Antibody Fv variants against a Microbacterium cupin

Target, a cupin from Microbacterium (possibly one domain of the protein): MREYITTPGRGPRLHRHPYAETFVIHHGRALFTVGEEQVVGVGGQILVVPSLVTHRFEVLDGGTYEATHVHASDRFITEWLE

Starting Fv, with the heavy (HC) and light (LC) chains each numbered sequentially: VH: EVQLVESGGGLIQPGGSLRLSCAASGLTLRNNFMSWVRQAPGKGLEWVSVISYLGTTIYADSVKGRFTISRDNSKNTLYLQMNSLRAEDTAVYYCARGALQLDSWGQGTLVTVSS VL: DIQMTQSPSSLSASVGDRVTITCQASQDIRNYLNWYQQKPGKAPKLLIYDASSLQTGVPSRFSGSGSGTDFTFTISSLQPEDIATYYCQQDLGLPLTFGQGTRLEIK

This is the structural model for those sequences.
Amino acid sequence: MREYITTPGRGPRLHRHPYAETFVIHHGRALFTVGEEQVVGVGGQILVVPSLVTHRFEVLDGGTYEATHVHASDRFITEWLE
Amino acid sequence: EVQLVESGGGLIQPGGSLRLSCAASGLTLRNNFMSWVRQAPGKGLEWVSVISYLGTTIYADSVKGRFTISRDNSKNTLYLQMNSLRAEDTAVYYCARGALQLDSWGQGTLVTVSS
Amino acid sequence: DIQMTQSPSSLSASVGDRVTITCQASQDIRNYLNWYQQKPGKAPKLLIYDASSLQTGVPSRFSGSGSGTDFTFTISSLQPEDIATYYCQQDLGLPLTFGQGTRLEIK
């Protein structure tokens, strides 16, 4: 799924999947919370969130976030924790 | 017009605690990333902390475990709780709007940590 | 952490001079570089973001250029009110890091 987000602070609530999710970041920056750690994802990076690891992200100030989010499943299965 | 006004600075002994406040007007804190940046007397700028839209908090290694950033959205006020203060924490503390591009700053409040 | 190094540390120039300050990053930060002005006794003010974009309300005599690791800040014709310390700051990621500053004085 390809995402374009221009508004700072937007992003999904805390959640996890019974499969890995890969964030292929094309442009911009977002603050990722992965488990208990925070990392800034920036264009040109690939971030992999393993199966059952909780995560969320928030688009940062300073430009449009553009990424491809790849779910390692033929179905979307989401457990929301928020 | 965005205005940020810091308060709560003062003289404190090493090991002591202070809470800084940053009162905001012209912006809504819950709709903004907010940061603290400090400047030791005669020195450069050092990033301290940021709080996100969802309340995620991130700290510089030099203050991690001792400082806590928080906000009260009903009072439109940002806070920095500073514990276990050290002489090297002596600085003017600024609050600022943003996480990456700090486009509005308060006037700063001086914290002096000295015996 | 990404280290930011400014040159020179201080500078004296005459009104009307072209002033150039440089900033070097310890790694490739693309265009994720901001410039701030801090007048004596005042808070910093954002002048330039994304290496070369002028913040609203900033006079056109200020400009920035560069990408990767090497960045330049220029005042095309120095004015008396430009007495300040200037800081570069990377925002590729957190923690944000600042250059040590360049103090600009009028001769």
């Amino acid at each position: 799924m390809r995402e374009y987000i221009t508004t700072p602070g937007r992003g999904p609530r805390l959640h996890r999947h019974p499969y890995a999710e890969t964030f292929v970041i094309h442009h911009g920056r977002a603050l990722f919370t992965v488990g208990e750690e925070q990392v800034v994802g920036v264009g040109g990076q690939i971030l992999v969130v393993p199966s059952l690891v909780t995560h969320r992200f928030e688009v940062l100030d300073g430009g449009t976030y553009e990424a491809t989010h790849v779910h390692a499943s033929d179905r979307f299965i989401t457990e929301w924790l928020e | 017009e965005v205005q940020l006004v810091e308060s709560g600075g003062g003289l404190i002994q090493p090991g002591g605690s202070l809470r800084l406040s940053c009162a905001a007007s012209g912006l809504t804190l819950r709709n903004n990333f907010m940061s603290w940046v400090r400047q030791a007397p005669g020195k450069g700028l050092e990033w301290v902390s940021v709080i996100s839209y969802l309340g995620t908090t991130i700290y510089a290694d030099s203050v991690k475990g001792r400082f806590t950033i928080s906000r009260d959205n009903s009072k439109n006020t940002l806070y920095l709780q500073m514990n276990s203060l050290r002489a090297e924490d002596t600085a003017v503390y600024y609050c600022a709007r943003g996480a990456l591009q700090l486009d509005s700053w308060g006037q700063g409040t001086l914290v002096t940590v000295s015996s | 952490d990404i280290q930011m190094t400014q040159s020179p540390s201080s500078l004296s120039a005459s009104v009307g001079d072209r002033v150039t300050i440089t900033c070097q990053a310890s790694q490739d930060i693309r265009n994720y570089l901001n410039w701030y002005q801090q007048k004596p006794g005042k808070a910093p003010k954002l002048l330039i973001y994304d290496a070369s974009s002028l913040q609203t309300g900033v006079p056109s005599r200020f400009s920035g250029s560069g990408s990767g690791t090497d960045f330049t800040f220029t005042i095309s014709s120095l004015q008396p009110e430009d007495i300040a310390t200037y800081y570069c700051q990377q925002d590729l990621g957190l923690p944000l890091t600042f250059g040590q500053g360049t103090r600009l004085e009028i001769k």

All structures and binding effects described here are model predictions, not experimental results.

1. LC D91->A replaces a CDR-L3 aspartate that forms a salt bridge with target R29 and hydrogen-bonds to it through the backbone. Predicted binding is essentially unchanged, so the starting design remains the parent. Alanine keeps the backbone bond but gives up the salt bridge, and HC L100 loses its side-chain contact with target D61. The charge pair seems to contribute little overall.

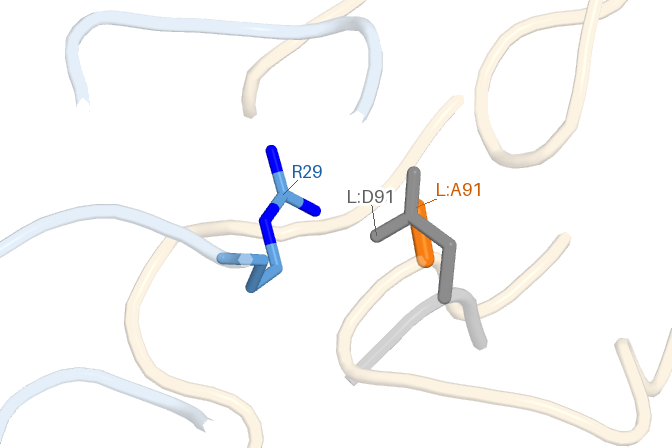
LC D91->A beside target R29, with the old side chain in gray, the new one in orange and target residues in blue. Dashes in these pictures mark polar contacts in a single prediction; some don't hold up in repeat predictions, and the text doesn't count them.

2. LC Y32->R changes a CDR-L1 tyrosine that lies against target R29 and V42. The result is a predicted loss. Arginine still touches R29 but no longer reaches V42, and it brings a positive charge close to that of R29. Repulsion and the missing nonpolar contact probably both contribute.

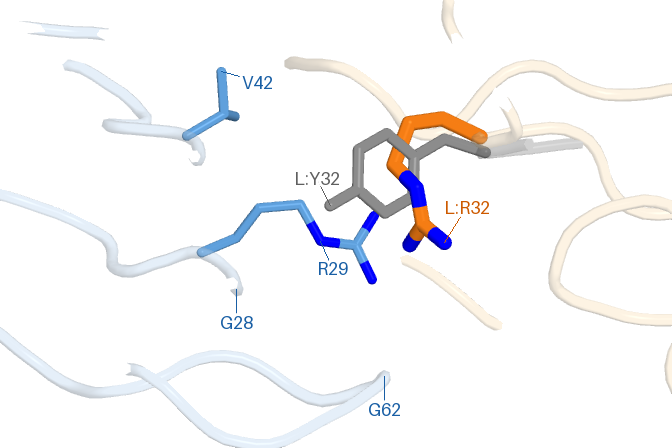
LC Y32->R with target G28, R29, V42 and G62.

3. HC T56->S removes a methyl group from a CDR-H2 residue that touches target L31 and Q38 and hydrogen-bonds to target R56 and E58. Predicted affinity stays about level, and the parent is kept. Serine retains only the bond to R56, which suggests that the other contacts of the threonine matter little.

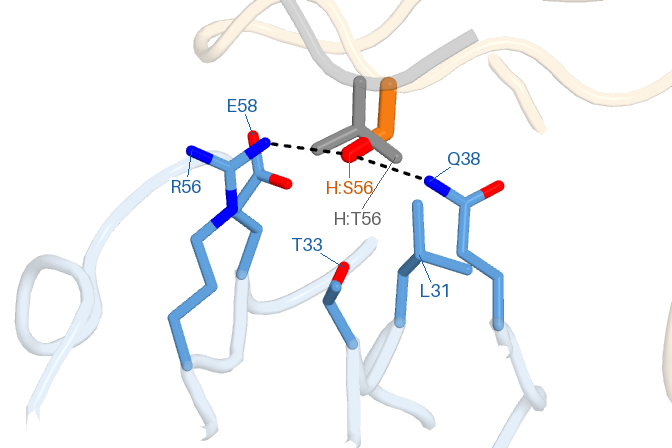
HC T56->S among target L31, T33, Q38, R56 and E58.

4. HC L100->N + LC D91->E alters two neighbors of target R29. The CDR-H3 leucine contacts target R29, L60 and D61, with a backbone hydrogen bond to D61, while the aspartate supplies the salt bridge to R29. Predicted binding is much weaker. The complex cannot be modelled with confidence, so the new contacts are unknown. Asparagine may suit the partly nonpolar site poorly, or glutamate may be too long, but the two effects cannot be separated.

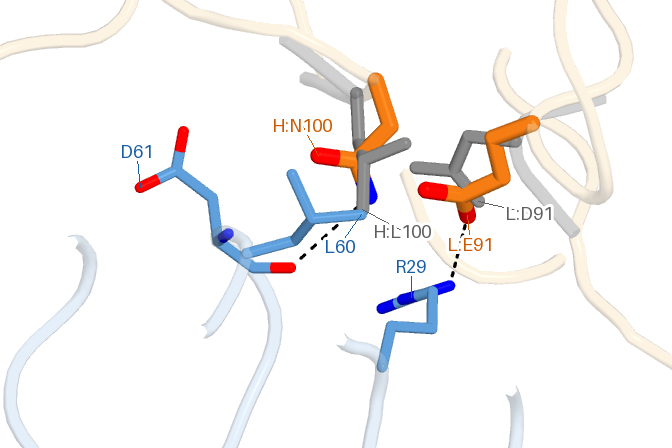
HC L100->N + LC D91->E with target R29, L60 and D61.

5. HC L100->G + LC D91->I changes the same leucine, set among target R29, L60 and D61, and the same partner of R29. The pair is predicted to impair binding. Glycine only grazes R29 and D61, while isoleucine rests against R29 and keeps the backbone bond. New contacts appear from HC A99 to R29, LC R30 to target G43 and LC Y32 to target G28. They may not make up for the space the leucine leaves empty, although the isoleucine could also be responsible.

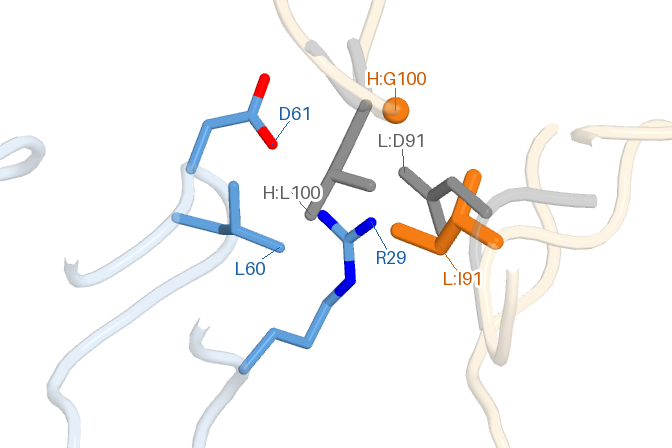
HC L100->G + LC D91->I with target R29, L60 and D61.

6. HC F33->I replaces the CDR-H1 ring that covers target G9, V59 and L60. Predicted affinity is lower. Isoleucine reaches only L60, and HC Y53 loses contact with target P8. A broad, flat ring apparently spans this surface better than a shorter, branched side chain.

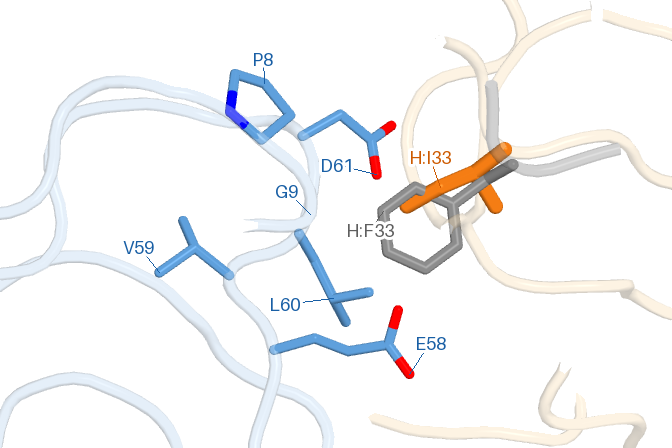
HC F33->I with target P8, G9 and E58 through D61.

7. HC L54->S changes a CDR-H2 leucine that leans on target R56 and E58 and hydrogen-bonds to E58 through its backbone. This gives a predicted gain, and the variant becomes the parent. Serine keeps the backbone bond and adds a side-chain bond to E58, though HC T56 loses its bond to target R56. A small hydroxyl group probably suits this charged patch better than a hydrocarbon does.

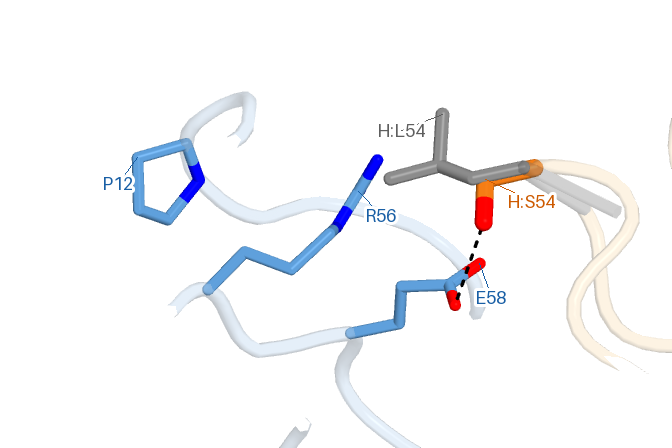
HC L54->S near target P12, R56 and E58.

8. HC L100->F enlarges the residue that sits against target R29, L60 and D61. The replacement is predicted to weaken binding sharply. The ring touches R29, L60 and target V40, but the contacts with D61 are gone, including the backbone bond. HC A99 also loses its bond to D61, and HC F33 loses target G9 and V59, while HC Y53 gains a bond to D61. The extra bulk likely displaces CDR-H3 and disturbs its neighbors.

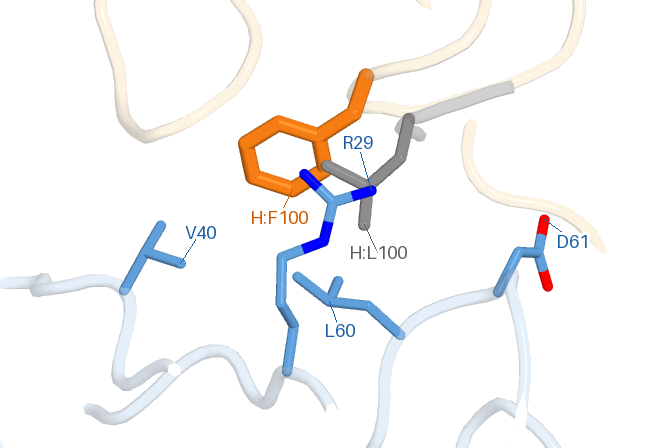
HC L100->F with target R29, V40, L60 and D61.

9. LC L92->M swaps a CDR-L3 leucine in contact with target V42. There is no clear change in predicted binding, and the leucine stays. Methionine also meets V42, and LC R30 gains a contact with target G43. Either nonpolar side chain seems able to cover the valine.

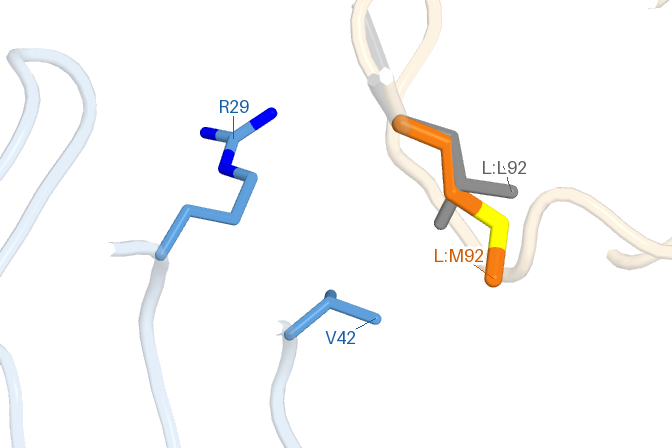
LC L92->M beside target R29 and V42.

10. HC Y53->T + HC I58->A shrinks two CDR-H2 residues. In the current parent the tyrosine touches target G9 and bonds to target E58 through its backbone, and the isoleucine lies against target L31 and Q38. Together they bring a predicted loss. Threonine keeps G9 but loses the backbone bond, and alanine makes no lasting contact, although HC T56 picks up a bond to E58. Either the missing bond or the uncovered L31 could account for the result.

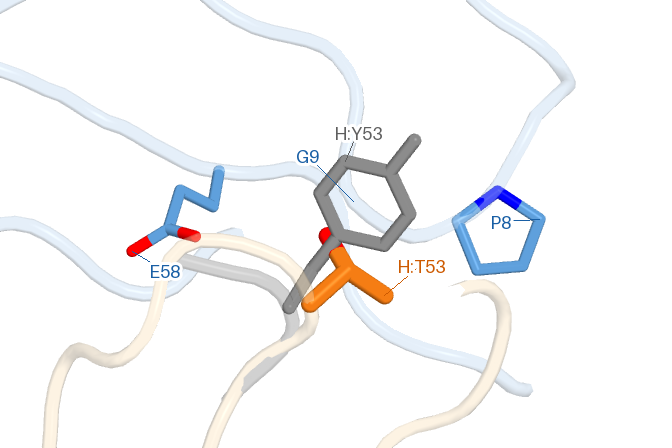
HC Y53->T with target P8, G9 and E58.

11. HC L100->M + LC Y32->V replaces the leucine next to target R29, L60 and D61 and the tyrosine next to target R29 and V42. Predicted binding is weaker. Methionine keeps L60 and D61, including the backbone bond, but leaves R29. Valine hardly reaches R29 and misses V42. Reduced packing around the arginine is a plausible cause, though neither replacement is tested alone.

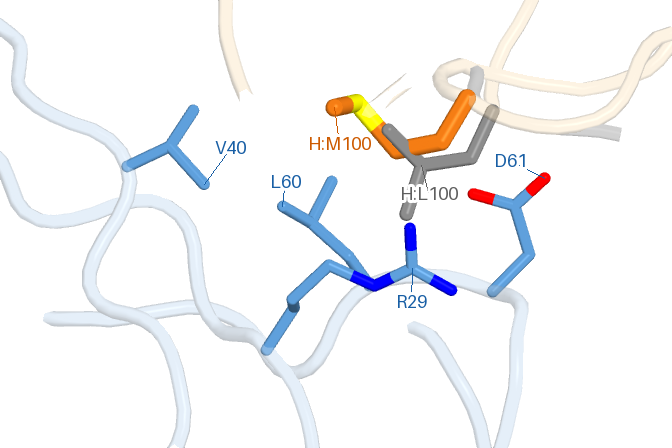
HC L100->M with target R29, V40, L60 and D61.

12. LC R30->Q + LC D91->A removes two charges: a CDR-L1 arginine that hydrogen-bonds to the backbone of target G43, and the aspartate paired with target R29. Predicted affinity is higher, and both replacements pass into the new parent. Glutamine keeps the G43 bond and alanine keeps the backbone bond to R29. HC Q101 now touches target G62 and LC Y32 bonds to the backbone of target G28, while the HC L100 side chain loses target D61. Because LC D91->A was neutral on an earlier parent, the gain may come from the glutamine or from the combination, perhaps because less positive charge lies near R29.

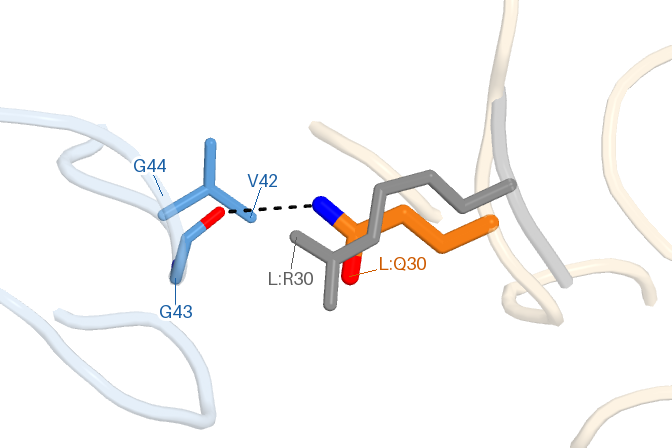
LC R30->Q beside target V42, G43 and G44.

13. HC L100->Q + HC Q101->L exchanges adjacent CDR-H3 residues. The leucine touches target R29 and L60, the glutamine touches target G62, and both bond to target D61 through the backbone. The outcome is a large predicted loss. The backbone bonds survive, and the new glutamine touches and hydrogen-bonds to R29, but the contacts with L60 and G62 disappear. An added hydrogen bond seems a poor substitute for nonpolar contact with L60, though the change at HC 101 may share the blame.

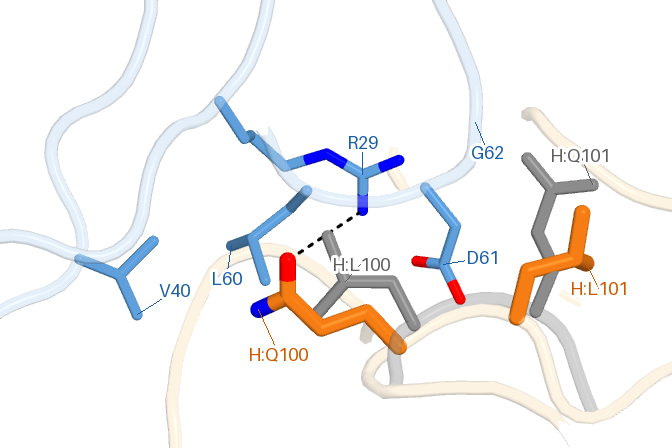
HC L100->Q + HC Q101->L with target R29, V40, L60, D61 and G62.

14. HC T57->A changes a CDR-H2 residue with no persistent target contact. Predicted binding is about the same, and the parent stands. Alanine makes no lasting contact either, as fits a position that lies away from the target.

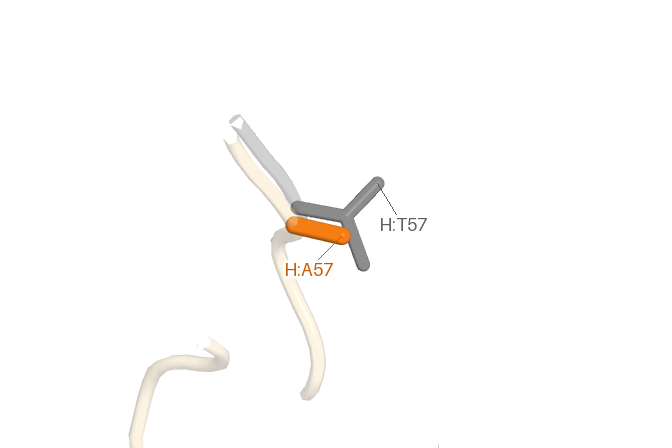
HC T57->A, with no target residue near enough to be drawn.

15. HC Y53->I replaces the tyrosine that here touches target P8 and G9 and bonds to target E58 through its backbone. The replacement is predicted to improve binding and is carried forward. Isoleucine preserves all these contacts. HC F33 now reaches E58 and HC S54 gains a bond to target R56, while HC Q101 loses target G62. A more compact nonpolar side chain may let the neighboring residues settle closer to the target strand.

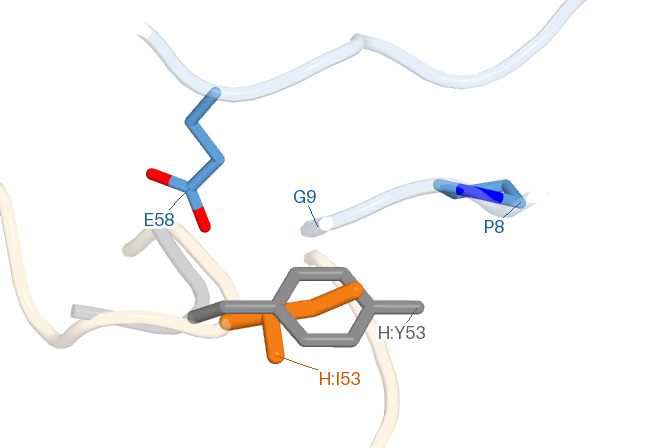
HC Y53->I with target P8, G9 and E58.

16. LC L94->I changes the branching of a CDR-L3 residue resting on target V40. Predicted affinity is much as before, so the leucine is retained. Isoleucine makes the same contact, suggesting that this spot tolerates a modest change of shape.

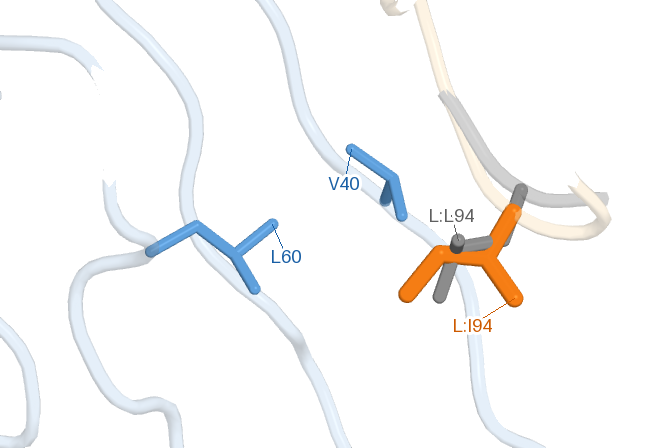
LC L94->I near target V40 and L60.

17. HC I53->S replaces the isoleucine that covers target P8 and G9 and holds the backbone bond to target E58. This variant is predicted to weaken binding. Serine bonds to E58 through its side chain but loses the backbone bond and both loop contacts, and HC F33 no longer touches E58. The position appears to need enough nonpolar bulk to fill the space beside P8 and G9.

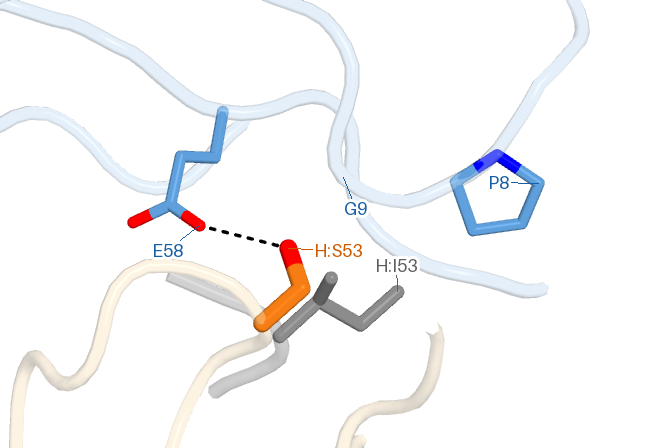
HC I53->S with target P8, G9 and E58.

The best design overall is variant 15, which carries HC Y53->I + HC L54->S + LC R30->Q + LC D91->A. Its predicted binding is much stronger than that of the starting Fv, and its interface is modelled with confidence.

Final sequence: VH: EVQLVESGGGLIQPGGSLRLSCAASGLTLRNNFMSWVRQAPGKGLEWVSVISISGTTIYADSVKGRFTISRDNSKNTLYLQMNSLRAEDTAVYYCARGALQLDSWGQGTLVTVSS VL: DIQMTQSPSSLSASVGDRVTITCQASQDIQNYLNWYQQKPGKAPKLLIYDASSLQTGVPSRFSGSGSGTDFTFTISSLQPEDIATYYCQQALGLPLTFGQGTRLEIK

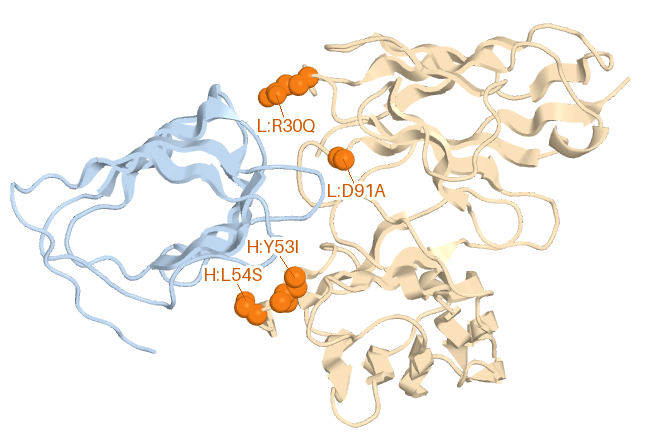
The final complex, with the target in pale blue, the binder in pale orange and the side chains that differ from the start as orange spheres.

For this target, the predictions favor nonpolar side chains of the right size, supported by backbone hydrogen bonds. Leucine at HC 100 fits between target R29 and L60, while the backbone of HC 99 to 101 holds target D61. Every variant that replaces this leucine is predicted to bind more weakly, although only phenylalanine is tested alone.

Along target P8, G9, E58 and L60, the predictions favor an aromatic ring at HC 33 and a compact hydrophobe such as isoleucine at HC 53. The charged target residues R56 and E58 are well matched by small hydroxyl side chains, with HC S54 bonding to both and HC S52 to E58. HC I58 covers target L31 and Q38, but its own contribution is not isolated.

On the light chain, the predictions favor keeping tyrosine at LC 32 against target R29 and V42, together with the neutral pair LC Q30 and A91. A salt bridge to R29 appears unnecessary. LC 92 and 94 accept similar hydrophobes over target V42 and V40, and HC 56 and 57 tolerate smaller residues. The changes to avoid, according to the predictions, are a positive charge at LC 32, an aromatic ring at HC 100, loss of the ring at HC 33, and a small polar residue at HC 53.